Editing a minibinder against an Aquisalimonas DUF488 protein

The target is a DUF488 domain-containing protein from Aquisalimonas.

Target sequence: MQRLVTIGYERATMEAFLQALQVAGIDVLVDVRQAPVSRRAGFSRRQLADALAASGIEYRHEGALGAPKPIRDAVKAGGDYATFFQAYEAHLATRSDRVDGLVSDLADSSVALMCYERDVAICHRGTVAREIGRRTGLEPVHLQP

Starting binder: QNIDPQGLSMTEWAVEQFEKEGIPYDVSTVFNFIKDNLEDDEEMDQEFQDLLERAIKYQLKNQ

Co-folded model of the target and the binder:
Amino acid sequence: MQRLVTIGYERATMEAFLQALQVAGIDVLVDVRQAPVSRRAGFSRRQLADALAASGIEYRHEGALGAPKPIRDAVKAGGDYATFFQAYEAHLATRSDRVDGLVSDLADSSVALMCYERDVAICHRGTVAREIGRRTGLEPVHLQP
Amino acid sequence: QNIDPQGLSMTEWAVEQFEKEGIPYDVSTVFNFIKDNLEDDEEMDQEFQDLLERAIKYQLKNQ
Repeated sequence: MQRLVTIGYERATMEAFLQALQVAGIDVLVDVRQAPVSRRAGFSRRQLADALAASGIEYRHEGALGAPKPIRDAVKAGGDYATFFQAYEAHLATRSDRVDGLVSDLADSSVALMCYERDVAICHRGTVAREIGRRTGLEPVHLQP
Repeated sequence: QNIDPQGLSMTEWAVEQFEKEGIPYDVSTVFNFIKDNLEDDEEMDQEFQDLLERAIKYQLKNQ
């Protein structure tokens, strides 16, 4: 893996989102939403994949690395983020082979991990980025388009 | 017949989940599953709900 960035699309236009990825030199966007669906035009799976392909960027959906619905619902219902990240870290630990496969498959690529939230500090993509960084020696860069 | 392409994409994904688990589905269960799995904080107004429901009905009718 050549580069590792994170990106969220909250309050970003598709144009700014694609430009941030192009400036960062990203080859593959890995969508770590459990559900690759959005009310935002262009950010559901098919539309996003098409827009990325037009910019020379490959799209992959890794729903198994998504935050499970029960822990997402708990934080939406007023739970704290410390509890959320503790539960997500436990979930990600059961997906270690998926993370290894991602590192192996994308060994020659510059990679962006994508979810919704603008602030990486409240998104599980930050946890995924840290774990990939631990395995590869890369320091993640957090984009905000 | 304004069928929202993004509504079709969301429906396709939702149906894939039900079929993988062998779980029966209809317009209502697909709609609620999509609504419950939107990870963004965007409000789901009545116009979007109507467009989504129309896309689901179209997709399930044409299976």

Every structure here is predicted, and every binding outcome is computed from those structures rather than measured.

1. Q: What does E12→W/W13→I do? Binder E12 forms salt bridges with target R45 and R46, while W13 rests against target A35, P36, V37 and R45. A: Predicted binding is about the same, so the starting design remains the current lead. W12 lies against both arginines, and I13 trades target A35 for S44. The new packing may offset the lost charge pairs.

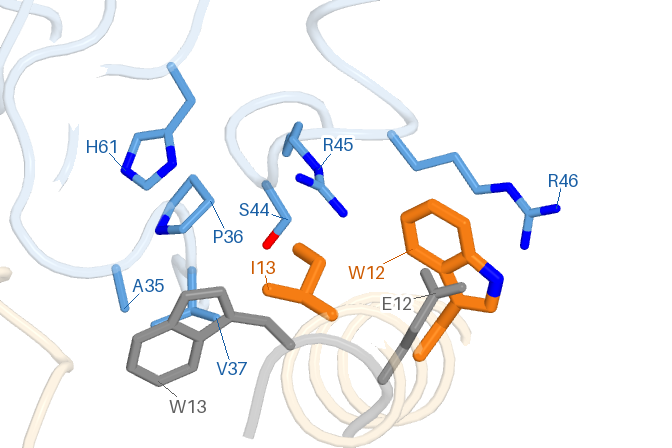
E12→W/W13→I near target P36, V37, R45 and R46, with old side chains gray, new ones orange and target residues blue. The close-ups each come from a single predicted structure, whose polar contacts are dashed; a bond that most other predictions lack is treated as absent in the text.

2. Q: Binder D41 sits near a like charge, target E10. What happens with D41→F? A: Computed binding hardly moves. F41 finds no lasting contact, and the repulsion it removes seems to have cost little.

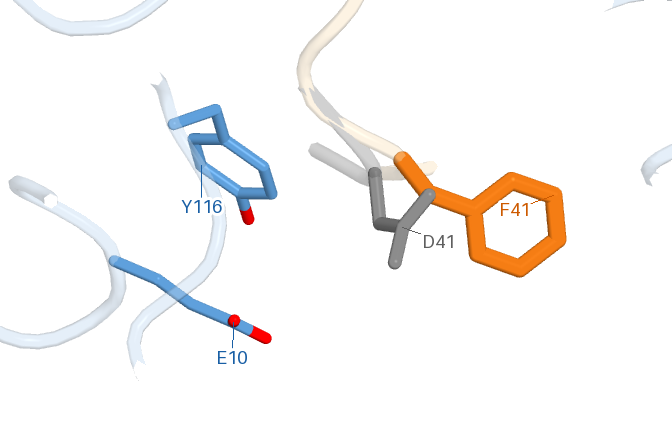
D41→F with target E10 and Y116.

3. Q: How does E42→Y/F48→M fare? Binder E42 only grazes target R39, and F48 leans on it. A: Predicted binding is essentially unchanged. Both new side chains pack against that arginine, and Y42 adds a backbone hydrogen bond to it, without evident benefit.

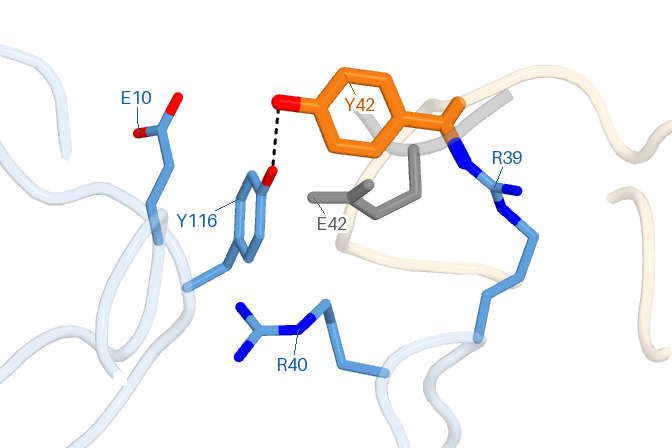
E42→Y with target E10, R39, R40 and Y116.

4. Q: Binder L38 covers target V37, S38 and R39. What comes of L38→S? A: Computed binding stays level. The small serine only brushes target V37 and R72, but binder E39 gains a salt bridge to R72, which may compensate.

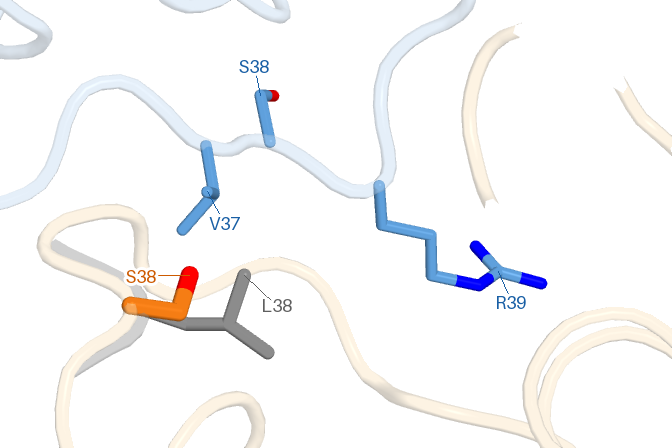
L38→S with target V37, S38 and R39.

5. Q: What about P5→L/E16→K? In the binder's first helix, P5 just reaches target Q47 and E16 pairs with target R45. A: Predicted binding is far weaker, and the mutant cannot be placed reliably on the target. A lysine facing an arginine plausibly turns attraction into repulsion, though the proline edit could contribute.

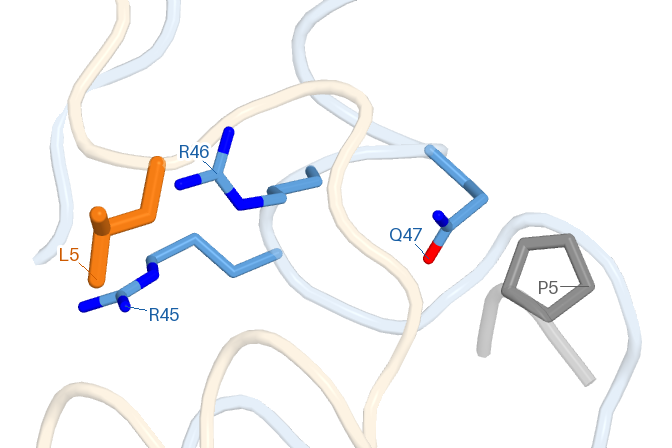
P5→L, laid onto the earlier design's pose, with target R45, R46 and Q47.

6. Q: Binder E16 has its salt bridge to target R45, and D36, in the second helix, skims target K69. What does E16→Q/D36→E do? A: Computed binding goes down. Q16 offers R45 only a neutral hydrogen bond, and binder E12 loses its bridge to R45 too. E36 makes a backbone hydrogen bond to K69. The lost charge pairing is a likely cause, but the edits are not separated.

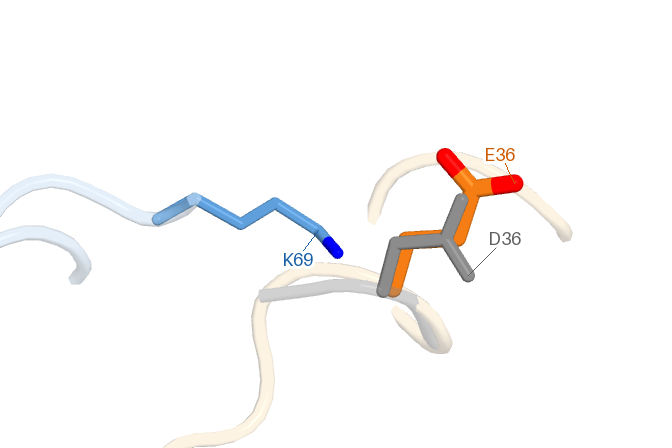
D36→E with target K69.

7. Q: Binder F48, in the third helix, lies against target R39. How does F48→I compare? A: Predicted binding is about equal. Isoleucine keeps the contact, as methionine does in mutant 3, suggesting that a nonpolar surface is enough without the ring.

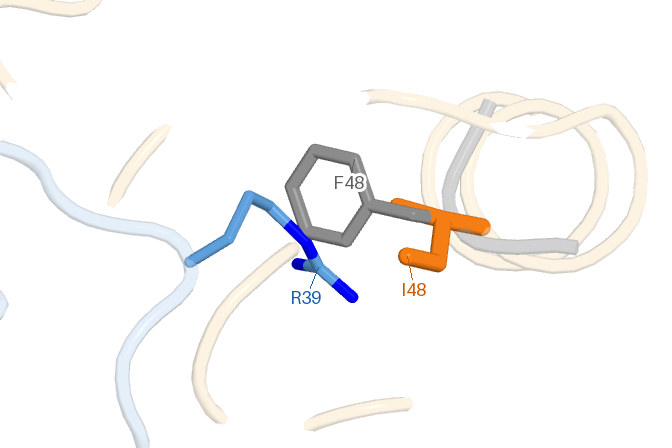
F48→I with target R39.

8. Q: Binder S9 hydrogen-bonds to the backbone of target R46. What follows from S9→D? A: Predicted binding is stronger, and this mutant becomes the current lead. D9 packs against target S44 and R46 and bonds to the backbone of both R46 and Q47, although binder Q6 gives up some contacts. These target residues lie at the start of a helix, where exposed backbone NH groups typically welcome a short, negative side chain. D9 probably caps that helix.

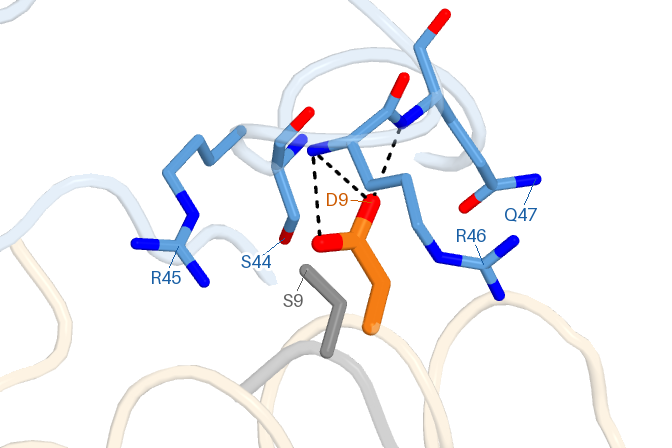
S9→D with target S44, R45, R46 and Q47.

9. Q: What does Q6→T/E39→P bring? Binder Q6 bonds to the backbone of target S38 and R39 and touches R39 and A41. Binder E39, in the loop, meets target R33 and the backbone of Q34. A: Computed binding goes up, and both edits join the current lead. T6 stays against target R39 and hydrogen-bonds to Q47. P39 settles on target Y116, while binder D40 takes over a salt bridge to target K76 from D41. Proline may steady the loop, but neither edit can be credited alone.

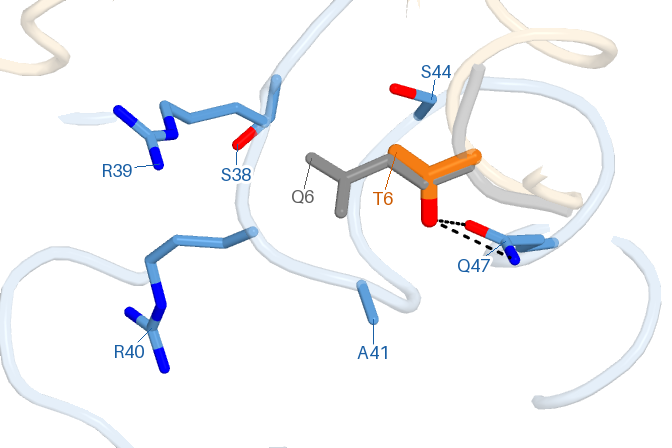
Q6→T with target S38, R39, A41 and Q47.

10. Q: Binder W13 spans target A35, P36, V37 and R45. How does W13→N do? A: Predicted binding is reduced. N13 hydrogen-bonds to R45 and the P36 backbone, but packs only against P36, and binder E12 loses its bridge to R45. Asparagine may be too short to cover this patch.

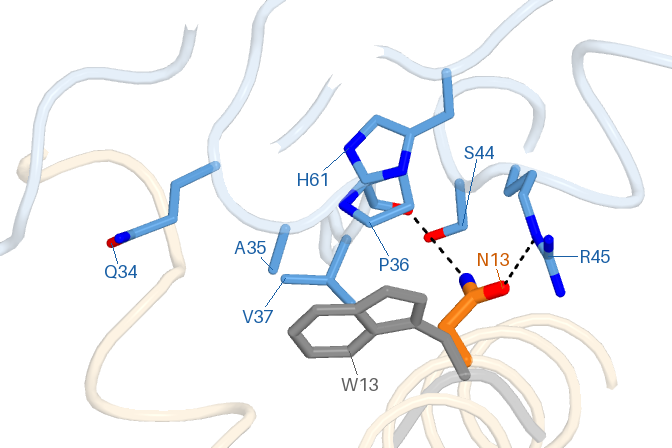
W13→N with target A35, P36, V37 and R45.

11. Q: Binder E12 pairs with target R45 and R46, and L38 touches target V37 and S38. What is the effect of E12→Q/L38→I? A: Computed binding shows no real change. Q12 hydrogen-bonds to R46, I38 stays on V37, and binder N37 picks up a hydrogen bond to target R72. Along with mutants 1 and 4, this suggests both positions are forgiving.

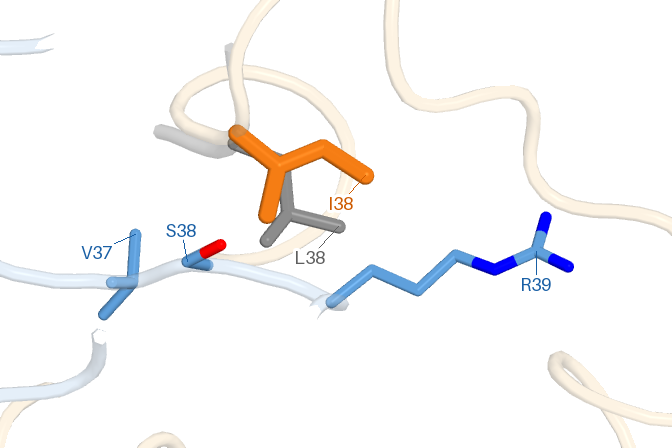
L38→I with target V37, S38 and R39.

12. Q: Binder D9 sits against target S44 and R46, bonded to the R46 and Q47 backbone. What does D9→E do? A: Predicted binding is weaker. E9 keeps those contacts and adds hydrogen bonds to the R45 backbone and to Q47, so its own contacts do not explain the drop. Binder E12 loses its bridge to target R45, hinting that the longer side chain shifts the helix.

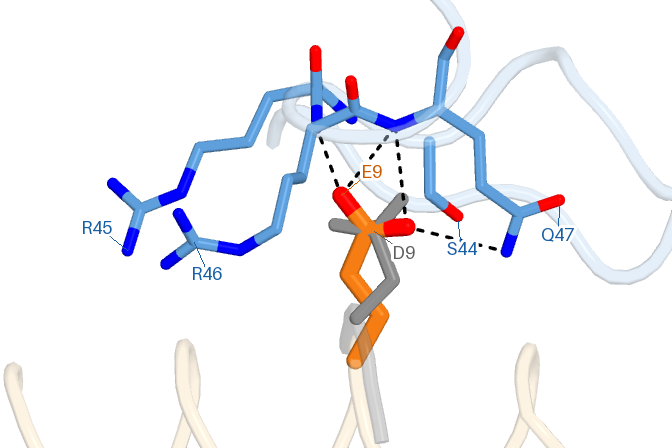
D9→E with target S44, R45, R46 and Q47.

13. Q: And D9→R/E16→D? Binder D9 holds the backbone of target R46 and Q47, while E16 pairs with target R45. A: Computed binding falls sharply, leaving no trustworthy pose. R9 would bring positive charge to an already positive site, and D16 may fall short of R45. Either could be responsible.

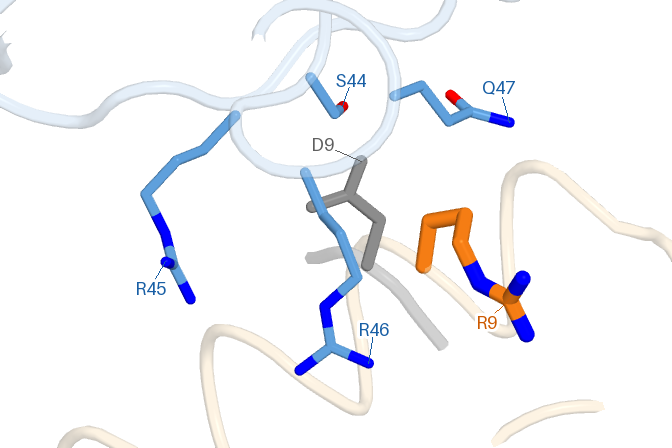
D9→R with target S44, R45, R46 and Q47.

14. Q: What happens with W13→Q/Q59→Y? Binder W13 covers target A35, P36, V37 and R45, while Q59, in the third helix, has no lasting target contact. A: Predicted binding is improved, and the current lead takes both edits. Q13 packs against P36, V37 and R45 and hydrogen-bonds to R45, while binder F33 now meets target A35. Glutamine seems to combine the reach that asparagine lacks with a polar tip that isoleucine lacks. Y59 stays off the target, though an indirect contribution remains possible.

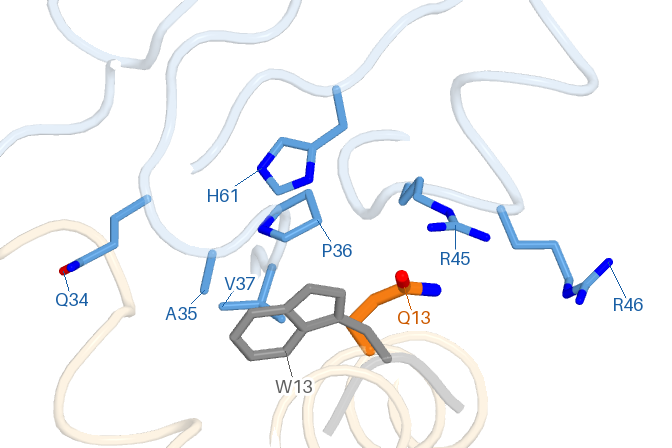
W13→Q with target A35, P36, V37 and R45.

15. Q: Binder P39 rests on target Y116. In the current lead, E42 nestles against target S38 and R39, hydrogen-bonding to Y9, S38 and the R39 backbone. How does P39→A/E42→H fare? A: Predicted binding is much weaker. A39 still touches Y116, but H42 loses hold of the target. The missing glutamate network is the likelier cause, though alanine may also loosen the loop.

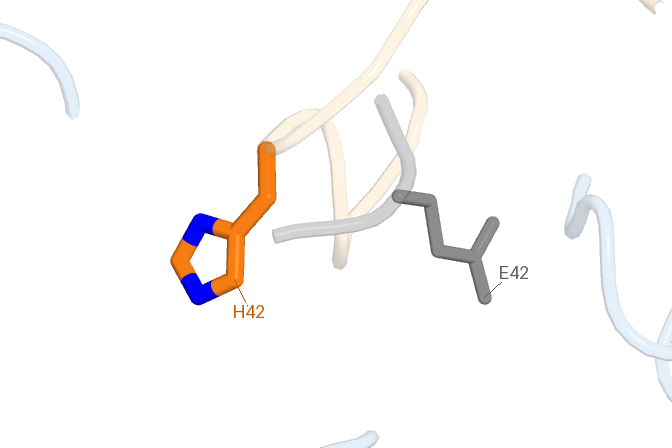
E42→H, with the old binder laid onto the new pose and no target residue near enough to draw.

16. Q: What does D9→S/D40→E do? Binder D9 grips the backbone of target R46 and Q47, and D40 forms a salt bridge with target K76. A: Computed binding goes down steeply. S9 only brushes target S44 and Q47, and neighbouring binder T6 loses its contacts. E40 touches K76 without the bridge. Given mutant 8, losing D9 probably accounts for much of the drop.

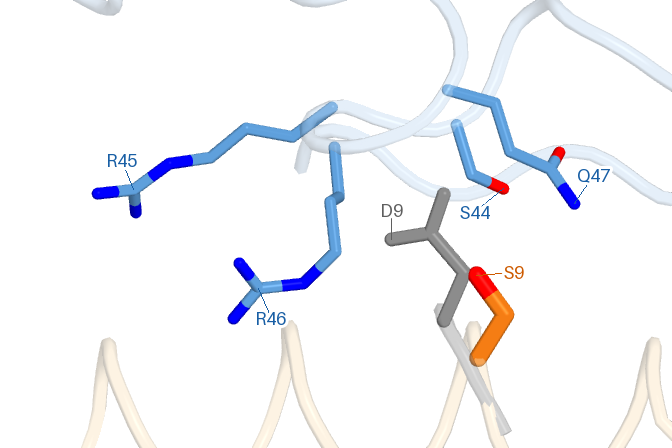
D9→S with target S44, R45, R46 and Q47.

17. Q: Binder D36 lies against target K69 with a backbone hydrogen bond to R72, and D45 pairs with target R39. What comes of D36→E/D45→M? A: Predicted binding is greatly reduced. E36 keeps only the K69 contact, M45 makes no steady contact, and binder E42 loses its bond to target Y9. Removing a charge partner of R39 may unsettle the loop, but D36→E also appears in mutant 6 and may share the blame.

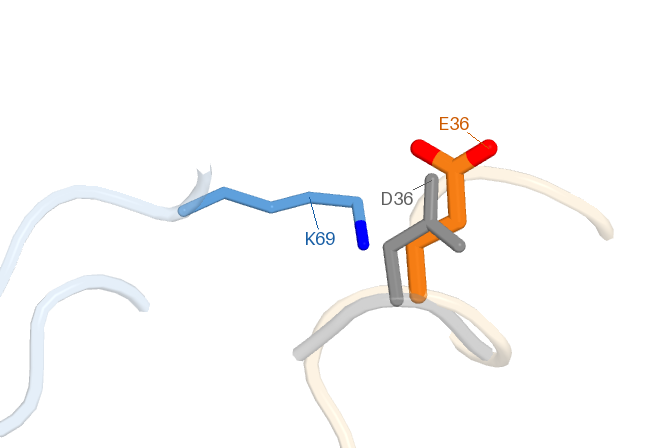
D36→E with target K69.

18. Q: Binder E42 bonds to target Y9, S38 and the R39 backbone. What about E42→V? A: Computed binding drops a long way, and no dependable pose emerges. Valine's side chain cannot make those hydrogen bonds, which likely anchor the loop. The position's tolerance of tyrosine in mutant 3 comes from a design in which the network has not formed.

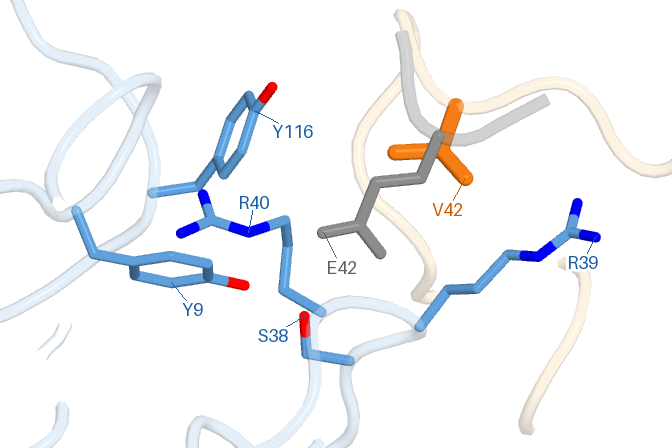
E42→V with target Y9, S38, R39, R40 and Y116.

19. Q: Binder D40 has its salt bridge to target K76. How does D40→P compare? A: Predicted binding is about unchanged, and the current lead stays. P40 packs against target Y116 instead, so the bridge looks replaceable.

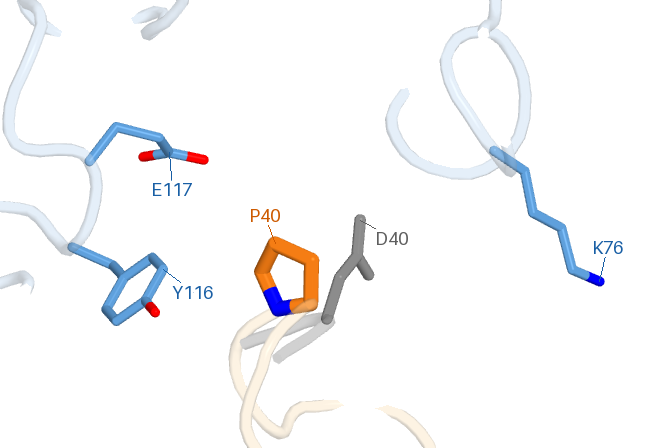
D40→P with target K76, Y116 and E117.

The best design overall is mutant 14, carrying Q6→T/S9→D/W13→Q/E39→P/Q59→Y. Its predicted binding is far stronger than that of the starting design, and its interface is modelled with confidence.

Final binder: QNIDPTGLDMTEQAVEQFEKEGIPYDVSTVFNFIKDNLPDDEEMDQEFQDLLERAIKYYLKNQ

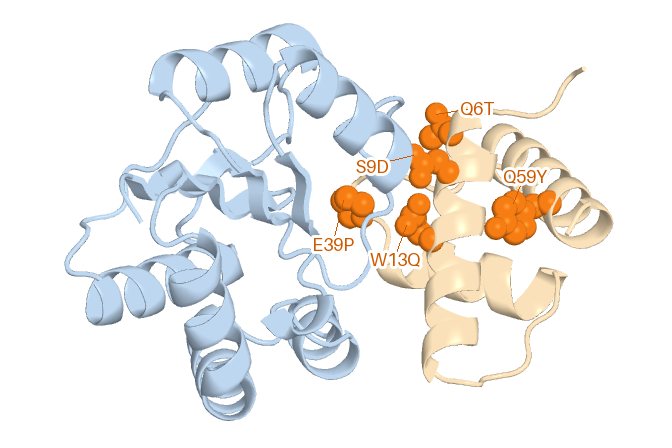
The final complex, with the target pale blue, the binder pale orange and side chains that differ from the start as orange spheres.

What does this target want? The predictions favor a binder that meets its arginine-rich surface with well-placed acidic side chains. The clearest cases are aspartate at binder position 9, against the backbone of target R46 and Q47, and glutamate at 42, bonded to target Y9, S38 and R39. Paired edits also support keeping binder E16 for target R45 and binder D45 for target R39.

Binder position 13 does well with a side chain long enough to cover target P36 and V37, and glutamine adds a bond to R45. Binder T6 near target Q47 and P39 on target Y116 are favored as a pair. Binder positions 12, 38, 40, 41 and 48 tolerate the replacements tried.

The predictions argue against a longer acid at binder position 9, asparagine at 13 and disrupting the hydrogen bonds at 42. With less certainty, they also disfavor glutamate at 36 and positive charge at 9 or 16.